The target is a mobilization protein from Alphaproteobacteria.

Target sequence: MAISRPKTVSFRLSESEFQVIKAKAGILSVGDFARRAALDLDAGDRECERRAIGKTIRAIHLALADCLSSDKRVRVDALIASALAVLTDQAPDDLSGGSQ

Starting binder, the first baseline: SRAERVAATVKLGREVIPFLERIIAAANAKADASPPGSDAAKRYRGLARILQDVVDDIKDKIDTGSPELASPLFRIFLKLLKKVGKIALEILQN

Co-folded model of the target and the binder:
């Protein structure tokens, strides 16, 4: 079903602000980019990217697990689980080492 | 800035690629040293194949200037690949 967009929002920008937004919009109009940004419509793309990365890391993990002794498997499983937690948490600024 | 993040990501990707290619070569060497058609040979070939797909994808994104090059997630992915690759190398050196 096509959705009508009859409402208009206007706001003023400095020249530098306009050029930044225009560059970020790429092939989109400035208006369409601003609408998408304000509505956070690209959040699904970030989640899709995160999911694809996790799938790839899991595939590598499973391939490695098939090559391991049980001793090394435990260590690898823990390391991979830690790595995957970074992807799912998305905000772990203190996960890089846990030290200060 | 965005441009600095893209440049750093490209630099990291270009460091990761030859590292993964070394691991691919080591995995294929292990498969070659294993009995033909054995489970071990298949497992080493499988690892090499998955890593080659990853290398090809990274090269393509760098060559085409993919929007993902500006993504913090892609940079995290490359860092994770270095960690996972180190484990793979340890296994293949045993």
């Amino acid at each position: 079903m096509a959705i009508s967009r009859p409402k208009t929002v206007s706001f003023r920008l400095s020249e530098s602000e306009f050029q930044v937004i225009k560059a970020k919009a790429g092939i989109l109009s400035v208006g369409d980019f601003a609408r998408r940004a304000a509505l956070d419509l690209d959040a699904g793309d970030r989640e899709c990217e995160r999911r694809a990365i996790g799938k790839t890391i899991r595939a590598i993990h499973l391939a490695l697990a098939d090559c391991l002794s049980s001793d090394k498997r435990v260590r690898v499983d823990a390391l991979i689980a830690s790595a995957l937690a970074v992807l799912t948490d998305q905000a772990p600024d203190d996960l890089s080492g846990g030290s200060q | 800035s965005r441009a600095e993040r893209v440049a750093a990501t490209v630099k990291l990707g270009r460091e990761v690629i030859p590292f993964l290619e070394r691991i691919i070569a080591a995995a294929n060497a292990k498969a070659d040293a294993s009995p033909p058609g054995s489970d071990a040979a298949k497992r080493y070939r499988g690892l090499a194949r998955i890593l080659q797909d990853v290398v090809d994808d990274i090269k393509d994104k760098i060559d085409t200037g993919s929007p993902e090059l500006a993504s913090p997630l892609f940079r995290i992915f490359l860092k994770l690949l270095k960690k996972v690759g180190k484990i793979a190398l340890e296994i293949l050196q045993n």

All structures and outcomes here are computed rather than measured, with each effect taken from a comparison of predicted interfaces.

Binder tyrosine 44 to valine with serine 71 to histidine — predicted call: worse. In the baseline, Tyr44 on helix 2 rests against target Cys67, and Ser71 in a loop hydrogen-bonds to target Glu49. The variant cannot be placed reliably on the target. Losing either contact could matter, but the edits are not tested separately, and neither is kept.

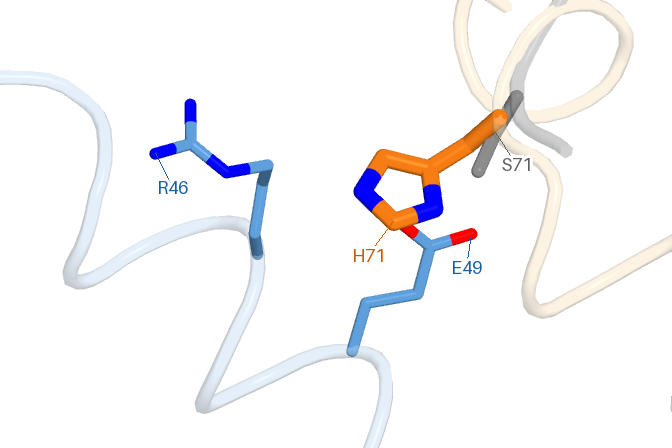
Serine 71 to histidine near target Arg46 and Glu49, with the variant laid onto the earlier pose, the old side chain gray, the new one orange and target residues blue. Throughout, dashed lines are the polar contacts of just the one model drawn; some don't hold up in repeat predictions, and the text doesn't count them.

If glutamate 68 to asparagine is applied to the binder, binding is predicted to stay flat. This loop edit removes a negative charge near target Glu49, which Asn68 only grazes, and binder Leu47 gains contact with target Cys67. The repulsion apparently costs little, and the baseline stands.

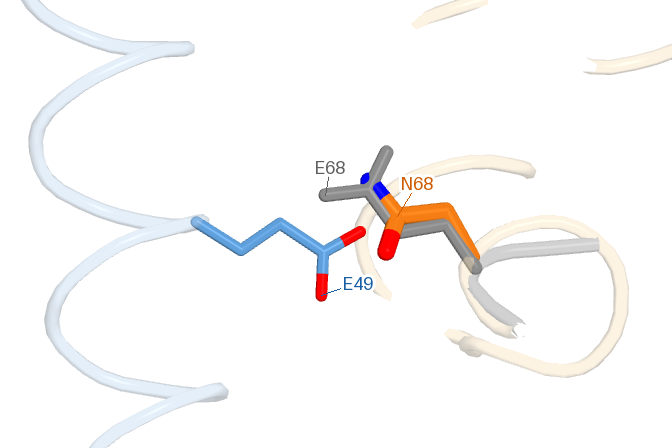
Glutamate 68 to asparagine beside target Glu49, with the old binder laid onto the new pose.

With leucine 81 to isoleucine, the binder's predicted affinity stays where it was. Leu81 on helix 3 only brushes target Ile57 and Ile60, and its isomer brushes Ile60 alone. Reshaping so marginal a contact at the same size seems harmless. Leu81 stays.

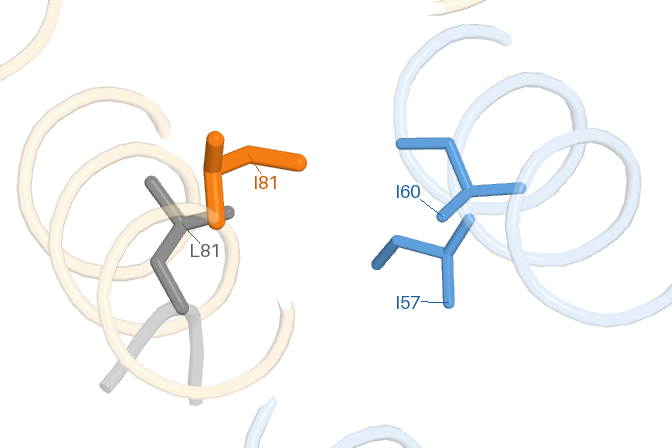
Leucine 81 to isoleucine, with target Ile57 and Ile60.

After leucine 81 to phenylalanine, the binder is expected to bind more loosely. No dependable bound arrangement emerges, so the new contacts are unknown. Since isoleucine is tolerated, the aromatic ring may simply be too bulky here. The edit is dropped.

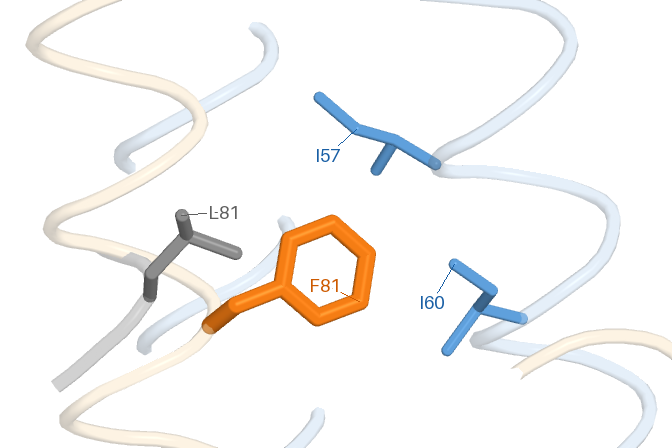
Leucine 81 to phenylalanine, with target Ile57 and Ile60.

Binder valine 54 to phenylalanine — predicted call: worse. Val54 on helix 2 lightly touches target Thr56 and Ile60. With the ring in its place, the binder's position becomes uncertain, which suggests that a light contact need not mean spare room. Val54 stays.

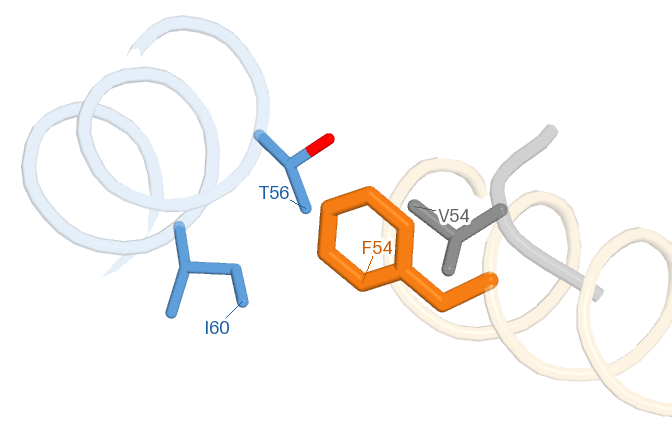
Valine 54 to phenylalanine, with target Thr56 and Ile60.

If isoleucine 50 to valine is applied to the binder, binding is predicted to go up. Ile50 on helix 2 lies against target Ala59 and Ile60. Valine keeps both and adds target Ala63, while binder Leu47 reaches target Cys67. A smaller hydrophobic side chain may let the helices settle together more snugly. This variant becomes the baseline.

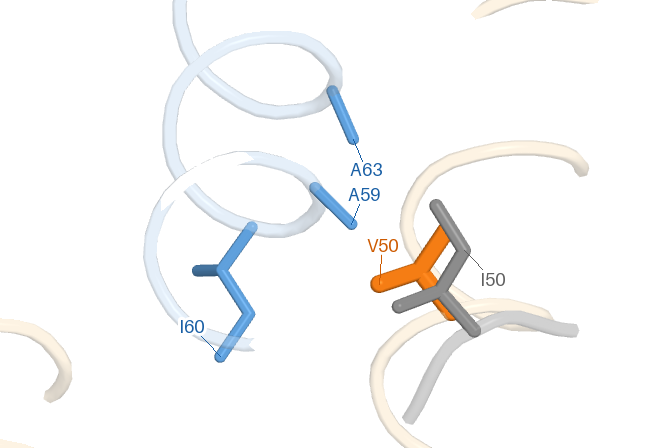
Isoleucine 50 to valine, with target Ala59, Ile60 and Ala63.

With isoleucine 91 to aspartate, the binder's predicted affinity rises sharply. Near the end of helix 3, Ile91 offers only packing against target Leu68. Asp91 retains that, hydrogen-bonds to both the backbone and side chain of target Ser69, and forms a salt bridge as it leans on target Lys72. A short carboxylate appears well matched to these donors. Binder Phe77, Leu80 and Val84 also gain contacts with target Ile60, Leu79 and Val76, respectively. Asp91 joins the baseline.

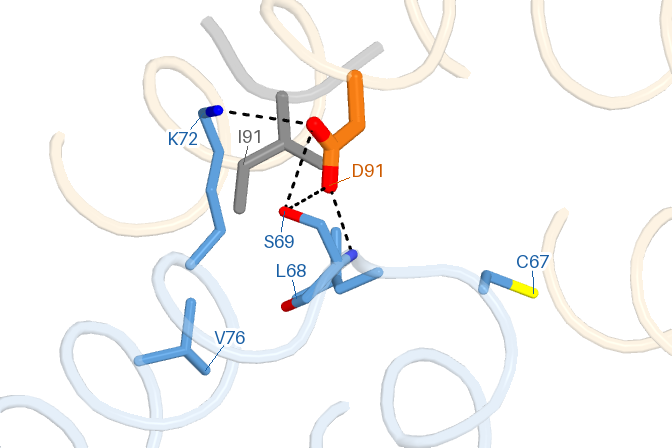
Isoleucine 91 to aspartate, with target Leu68, Ser69 and Lys72.

After arginine 43 to serine and phenylalanine 77 to tyrosine, the binder is expected to bind as before. On helix 2, Ser43 gives up arginine's packing and hydrogen bond to the backbone of target Asp66. On helix 3, Tyr77 still covers target Ile53, Thr56 and Ile57, but both it and binder Leu51 lose target Ile60. The contacts do not explain why these losses are tolerated. Neither edit is kept.

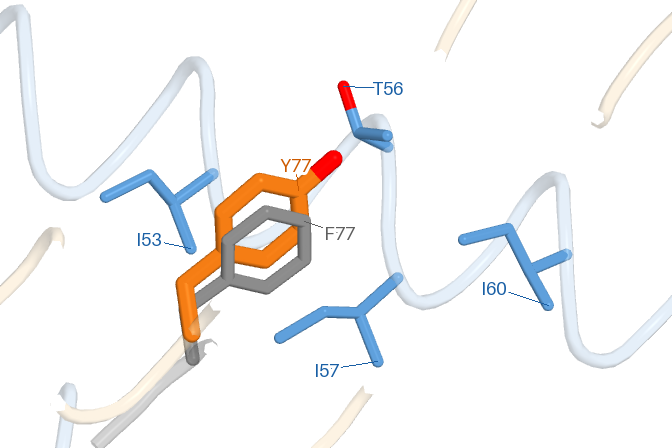
Phenylalanine 77 to tyrosine, with target Ile53, Thr56, Ile57 and Ile60.

Binder alanine 88 to glutamine — predicted call: worse. Ala88 on helix 3 just skims target Leu64 and Leu68. Glutamine presses against both, but binder Leu51 loses target Ile60 and binder Glu90 loses its packing with target Lys72. A longer, polar side chain probably suits this greasy spot poorly and nudges the helices apart. Ala88 stays.

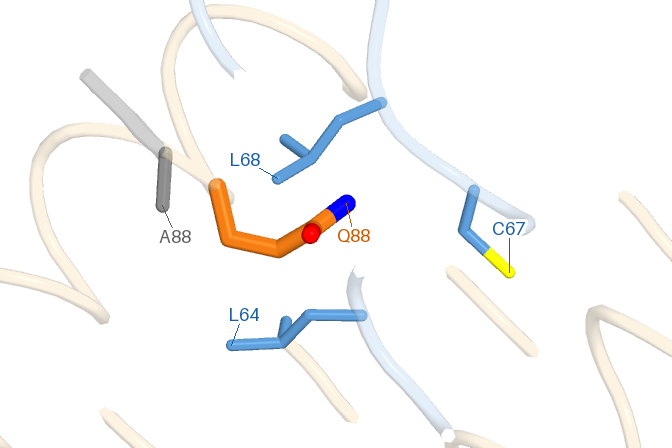
Alanine 88 to glutamine, with target Leu64, Cys67 and Leu68.

If isoleucine 87 to glutamate is applied to the binder, modelled binding stays flat. Glu87 on helix 3 preserves the packing against target Lys72, Arg75 and Val76 and forms salt bridges with the two basic residues. However, binder Asp91 and Glu90 lose their own bridges to that pair, so the gain seems to cancel. The baseline is unchanged.

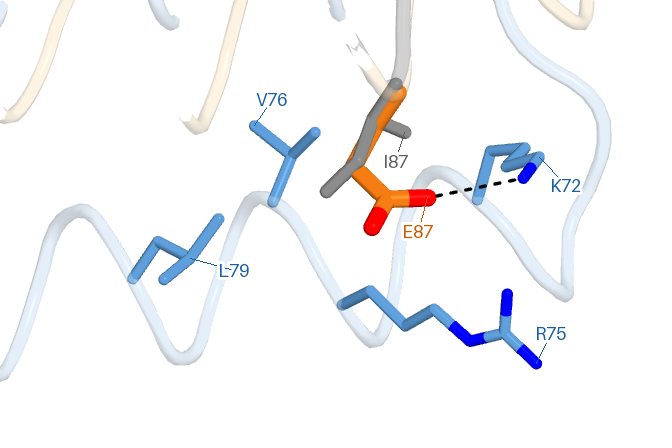
Isoleucine 87 to glutamate, with target Lys72, Arg75, Val76 and Leu79.

With aspartate 91 to leucine, the binder's predicted affinity falls. Leucine still meets target Leu68 and Lys72, but cannot supply the salt bridge or the hydrogen bonds to target Ser69. Packing elsewhere on helix 3 shows both gains and losses. With isoleucine and leucine both trailing aspartate, the polar bonds are the likely advantage. Asp91 stays.

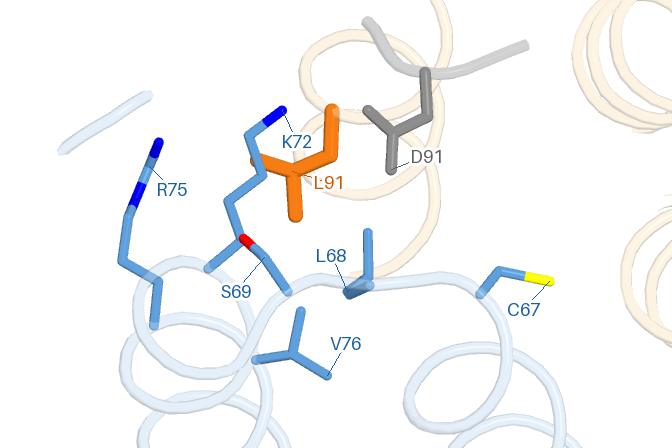
Aspartate 91 to leucine, with target Leu68, Ser69 and Lys72.

After glutamate 68 to methionine, the binder is expected to bind as before. Met68 keeps the loop's contact with target Glu49 without the like charge. As with asparagine, relieving that repulsion brings no evident benefit, and Glu68 remains.

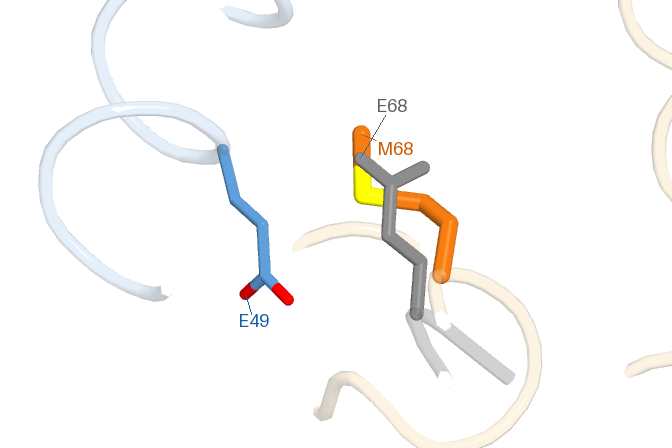
Glutamate 68 to methionine beside target Glu49.

Binder glycine 46 to asparagine with isoleucine 76 to phenylalanine — predicted call: better. On helix 2, Gly46 has no steady partner and Asn46 only grazes target Ala63. On helix 3, Ile76 scarcely reaches target Val86, whereas Phe76 spreads over target Ala83, Val86 and Leu87. Binder Leu73 also picks up target Leu95. The ring's cover of a hydrophobic patch is a plausible reason, though no variant separates the edits. Both enter the baseline.

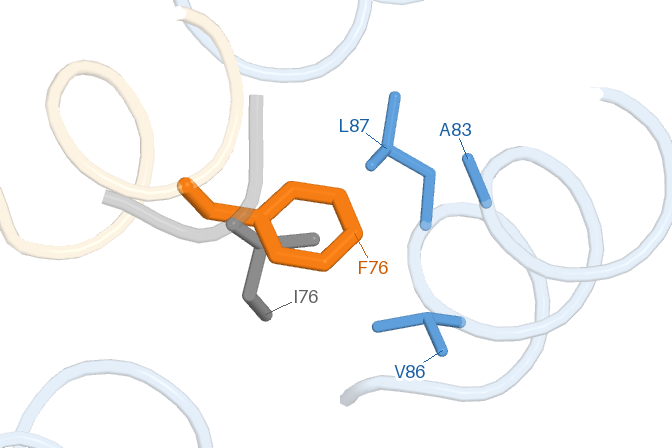
Isoleucine 76 to phenylalanine, with target Ala83, Val86 and Leu87.

If isoleucine 87 to glutamate is applied to this new baseline, predicted binding again stays flat. Binder Glu87 keeps the packing and bridges to target Lys72 and Arg75, while binder Glu90 switches its bridge from Arg75 to Lys72. The acids seem to compete for the same partners. Ile87 stays.

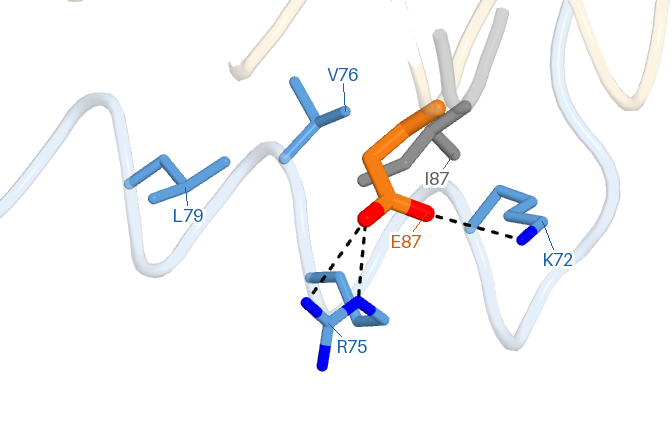
Isoleucine 87 to glutamate, with target Lys72, Arg75, Val76 and Leu79.

With leucine 73 to tyrosine, the binder's computed affinity holds steady. Early in helix 3, Leu73 touches target Glu49, Arg50, Ile53, Leu87 and Leu95. Tyrosine exchanges Ile53 and Leu95 for target Arg46, apparently an even trade on this partly charged surface. The edit is not kept.

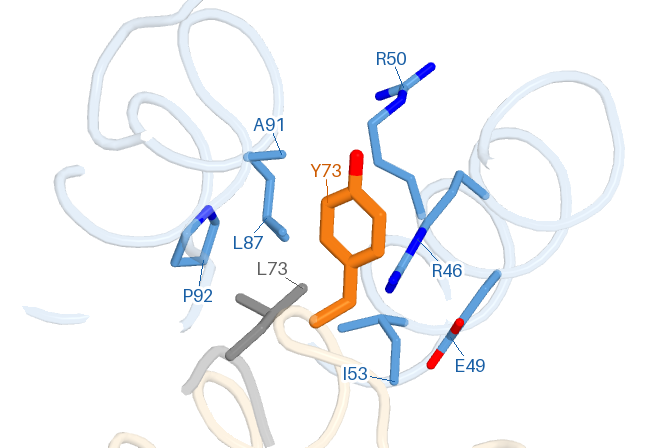
Leucine 73 to tyrosine, with target Arg46, Glu49, Arg50, Ile53 and Leu87.

After leucine 73 to arginine, the binder is predicted to bind much as before. Arg73 forms a salt bridge with target Glu49 and still meets target Arg50 and Leu87, but lets go of Ile53 and Leu95. The charge pair may just offset the lost hydrophobic contact. Leu73 stays.

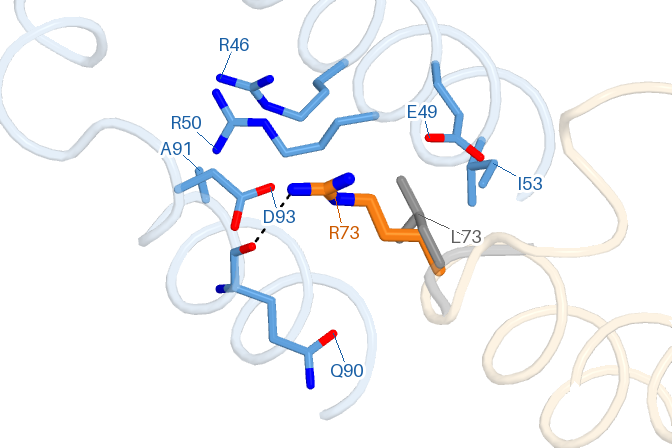
Leucine 73 to arginine, with target Arg46, Glu49, Arg50 and Ile53.

Binder leucine 47 to aspartate with isoleucine 87 to tryptophan — predicted call: far worse. Leu47 on helix 2 nestles against target Ala63, Leu64 and Cys67. Aspartate keeps only Ala63 and brings a like charge near target Asp66. Nearby, binder Arg43 trades its hydrogen bond to the Asp66 backbone for a salt bridge, and binder Tyr44 shifts from Cys67 to Asp66. Binder Trp87 keeps target Arg75 and gains Leu79, but loses Lys72 and Val76. Misplaced charge, excess bulk or both could be responsible, and both edits are dropped.

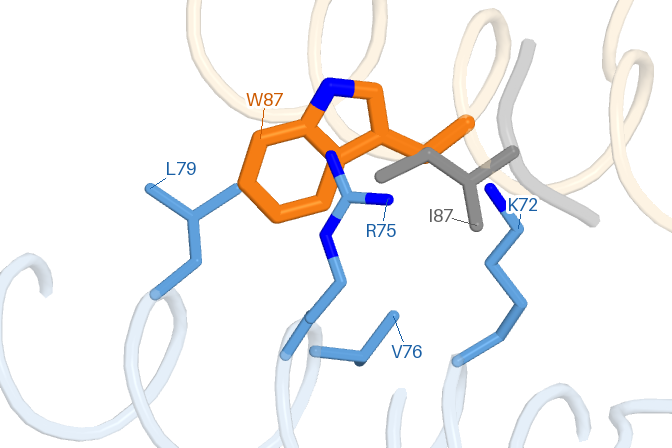
Isoleucine 87 to tryptophan, with target Lys72, Arg75, Val76 and Leu79.

If lysine 83 to isoleucine is applied to the binder, binding is expected to stay flat. Either side chain on helix 3 rests on target Leu79, although binder Leu80 loses that contact in the variant. Lysine's hydrocarbon stem seems sufficient, and Lys83 stays.

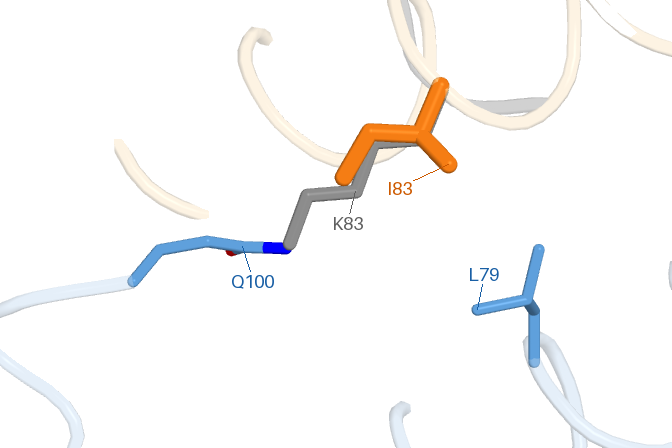
Lysine 83 to isoleucine, with target Leu79 and Gln100.

With arginine 43 to glycine, the binder's predicted affinity stays where it was. Gly43 loses the packing and hydrogen bond with target Asp66 and only brushes target Cys67, while binder Leu73 loses target Leu95. Together with the serine variant, this suggests that Arg43 contributes little. The baseline stands.

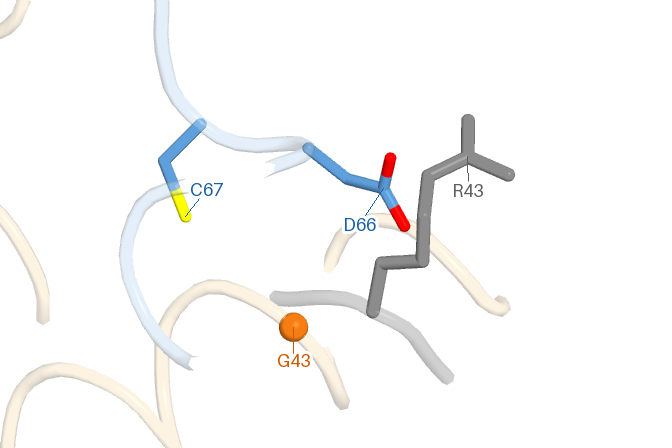
Arginine 43 to glycine, with target Asp66 and Cys67.

The best design overall carries isoleucine 50 to valine, isoleucine 91 to aspartate, glycine 46 to asparagine and isoleucine 76 to phenylalanine. Its interface is modelled with confidence, and its predicted binding ranks far above that of the start.

Final binder: SRAERVAATVKLGREVIPFLERIIAAANAKADASPPGSDAAKRYRNLARVLQDVVDDIKDKIDTGSPELASPLFRFFLKLLKKVGKIALEDLQN

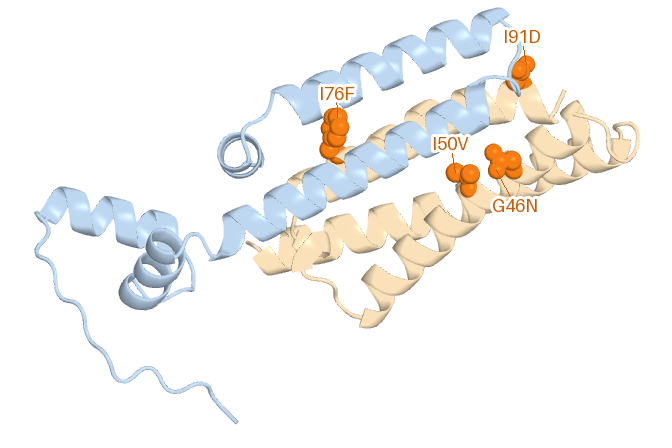
The whole final complex, with the target pale blue, the binder pale orange and side chains that differ from the start as orange spheres.

Against this target, the predictions favor two binder helices that present a closely fitted hydrophobic face, with a polar anchor at one end. On helix 2, Leu47, Val50, Leu51 and Val54 cover the stretch from target Ile60 to Cys67, with valine preferred to isoleucine at 50. On helix 3, an aromatic ring at 77 meets target Ile53, Thr56 and Ile57, while Leu80 and Val84 lie around target Leu79. Binder Phe76, favored in combination with Asn46, extends this face to target Val86 and Leu87. The clearest single preference is for aspartate at binder position 91, where it can hydrogen-bond to target Ser69 beside Lys72.

Binder positions 43, 68, 73 and 83 tolerate the replacements tried, and new salt bridges from 73 or 87 bring no predicted gain when they displace other contacts. The predictions disfavor phenylalanine at binder positions 54 and 81, glutamine in place of the small Ala88, and aliphatic side chains at 91. They also count against Val44 with His71 and, strongly, Asp47 with Trp87, each judged only as a pair.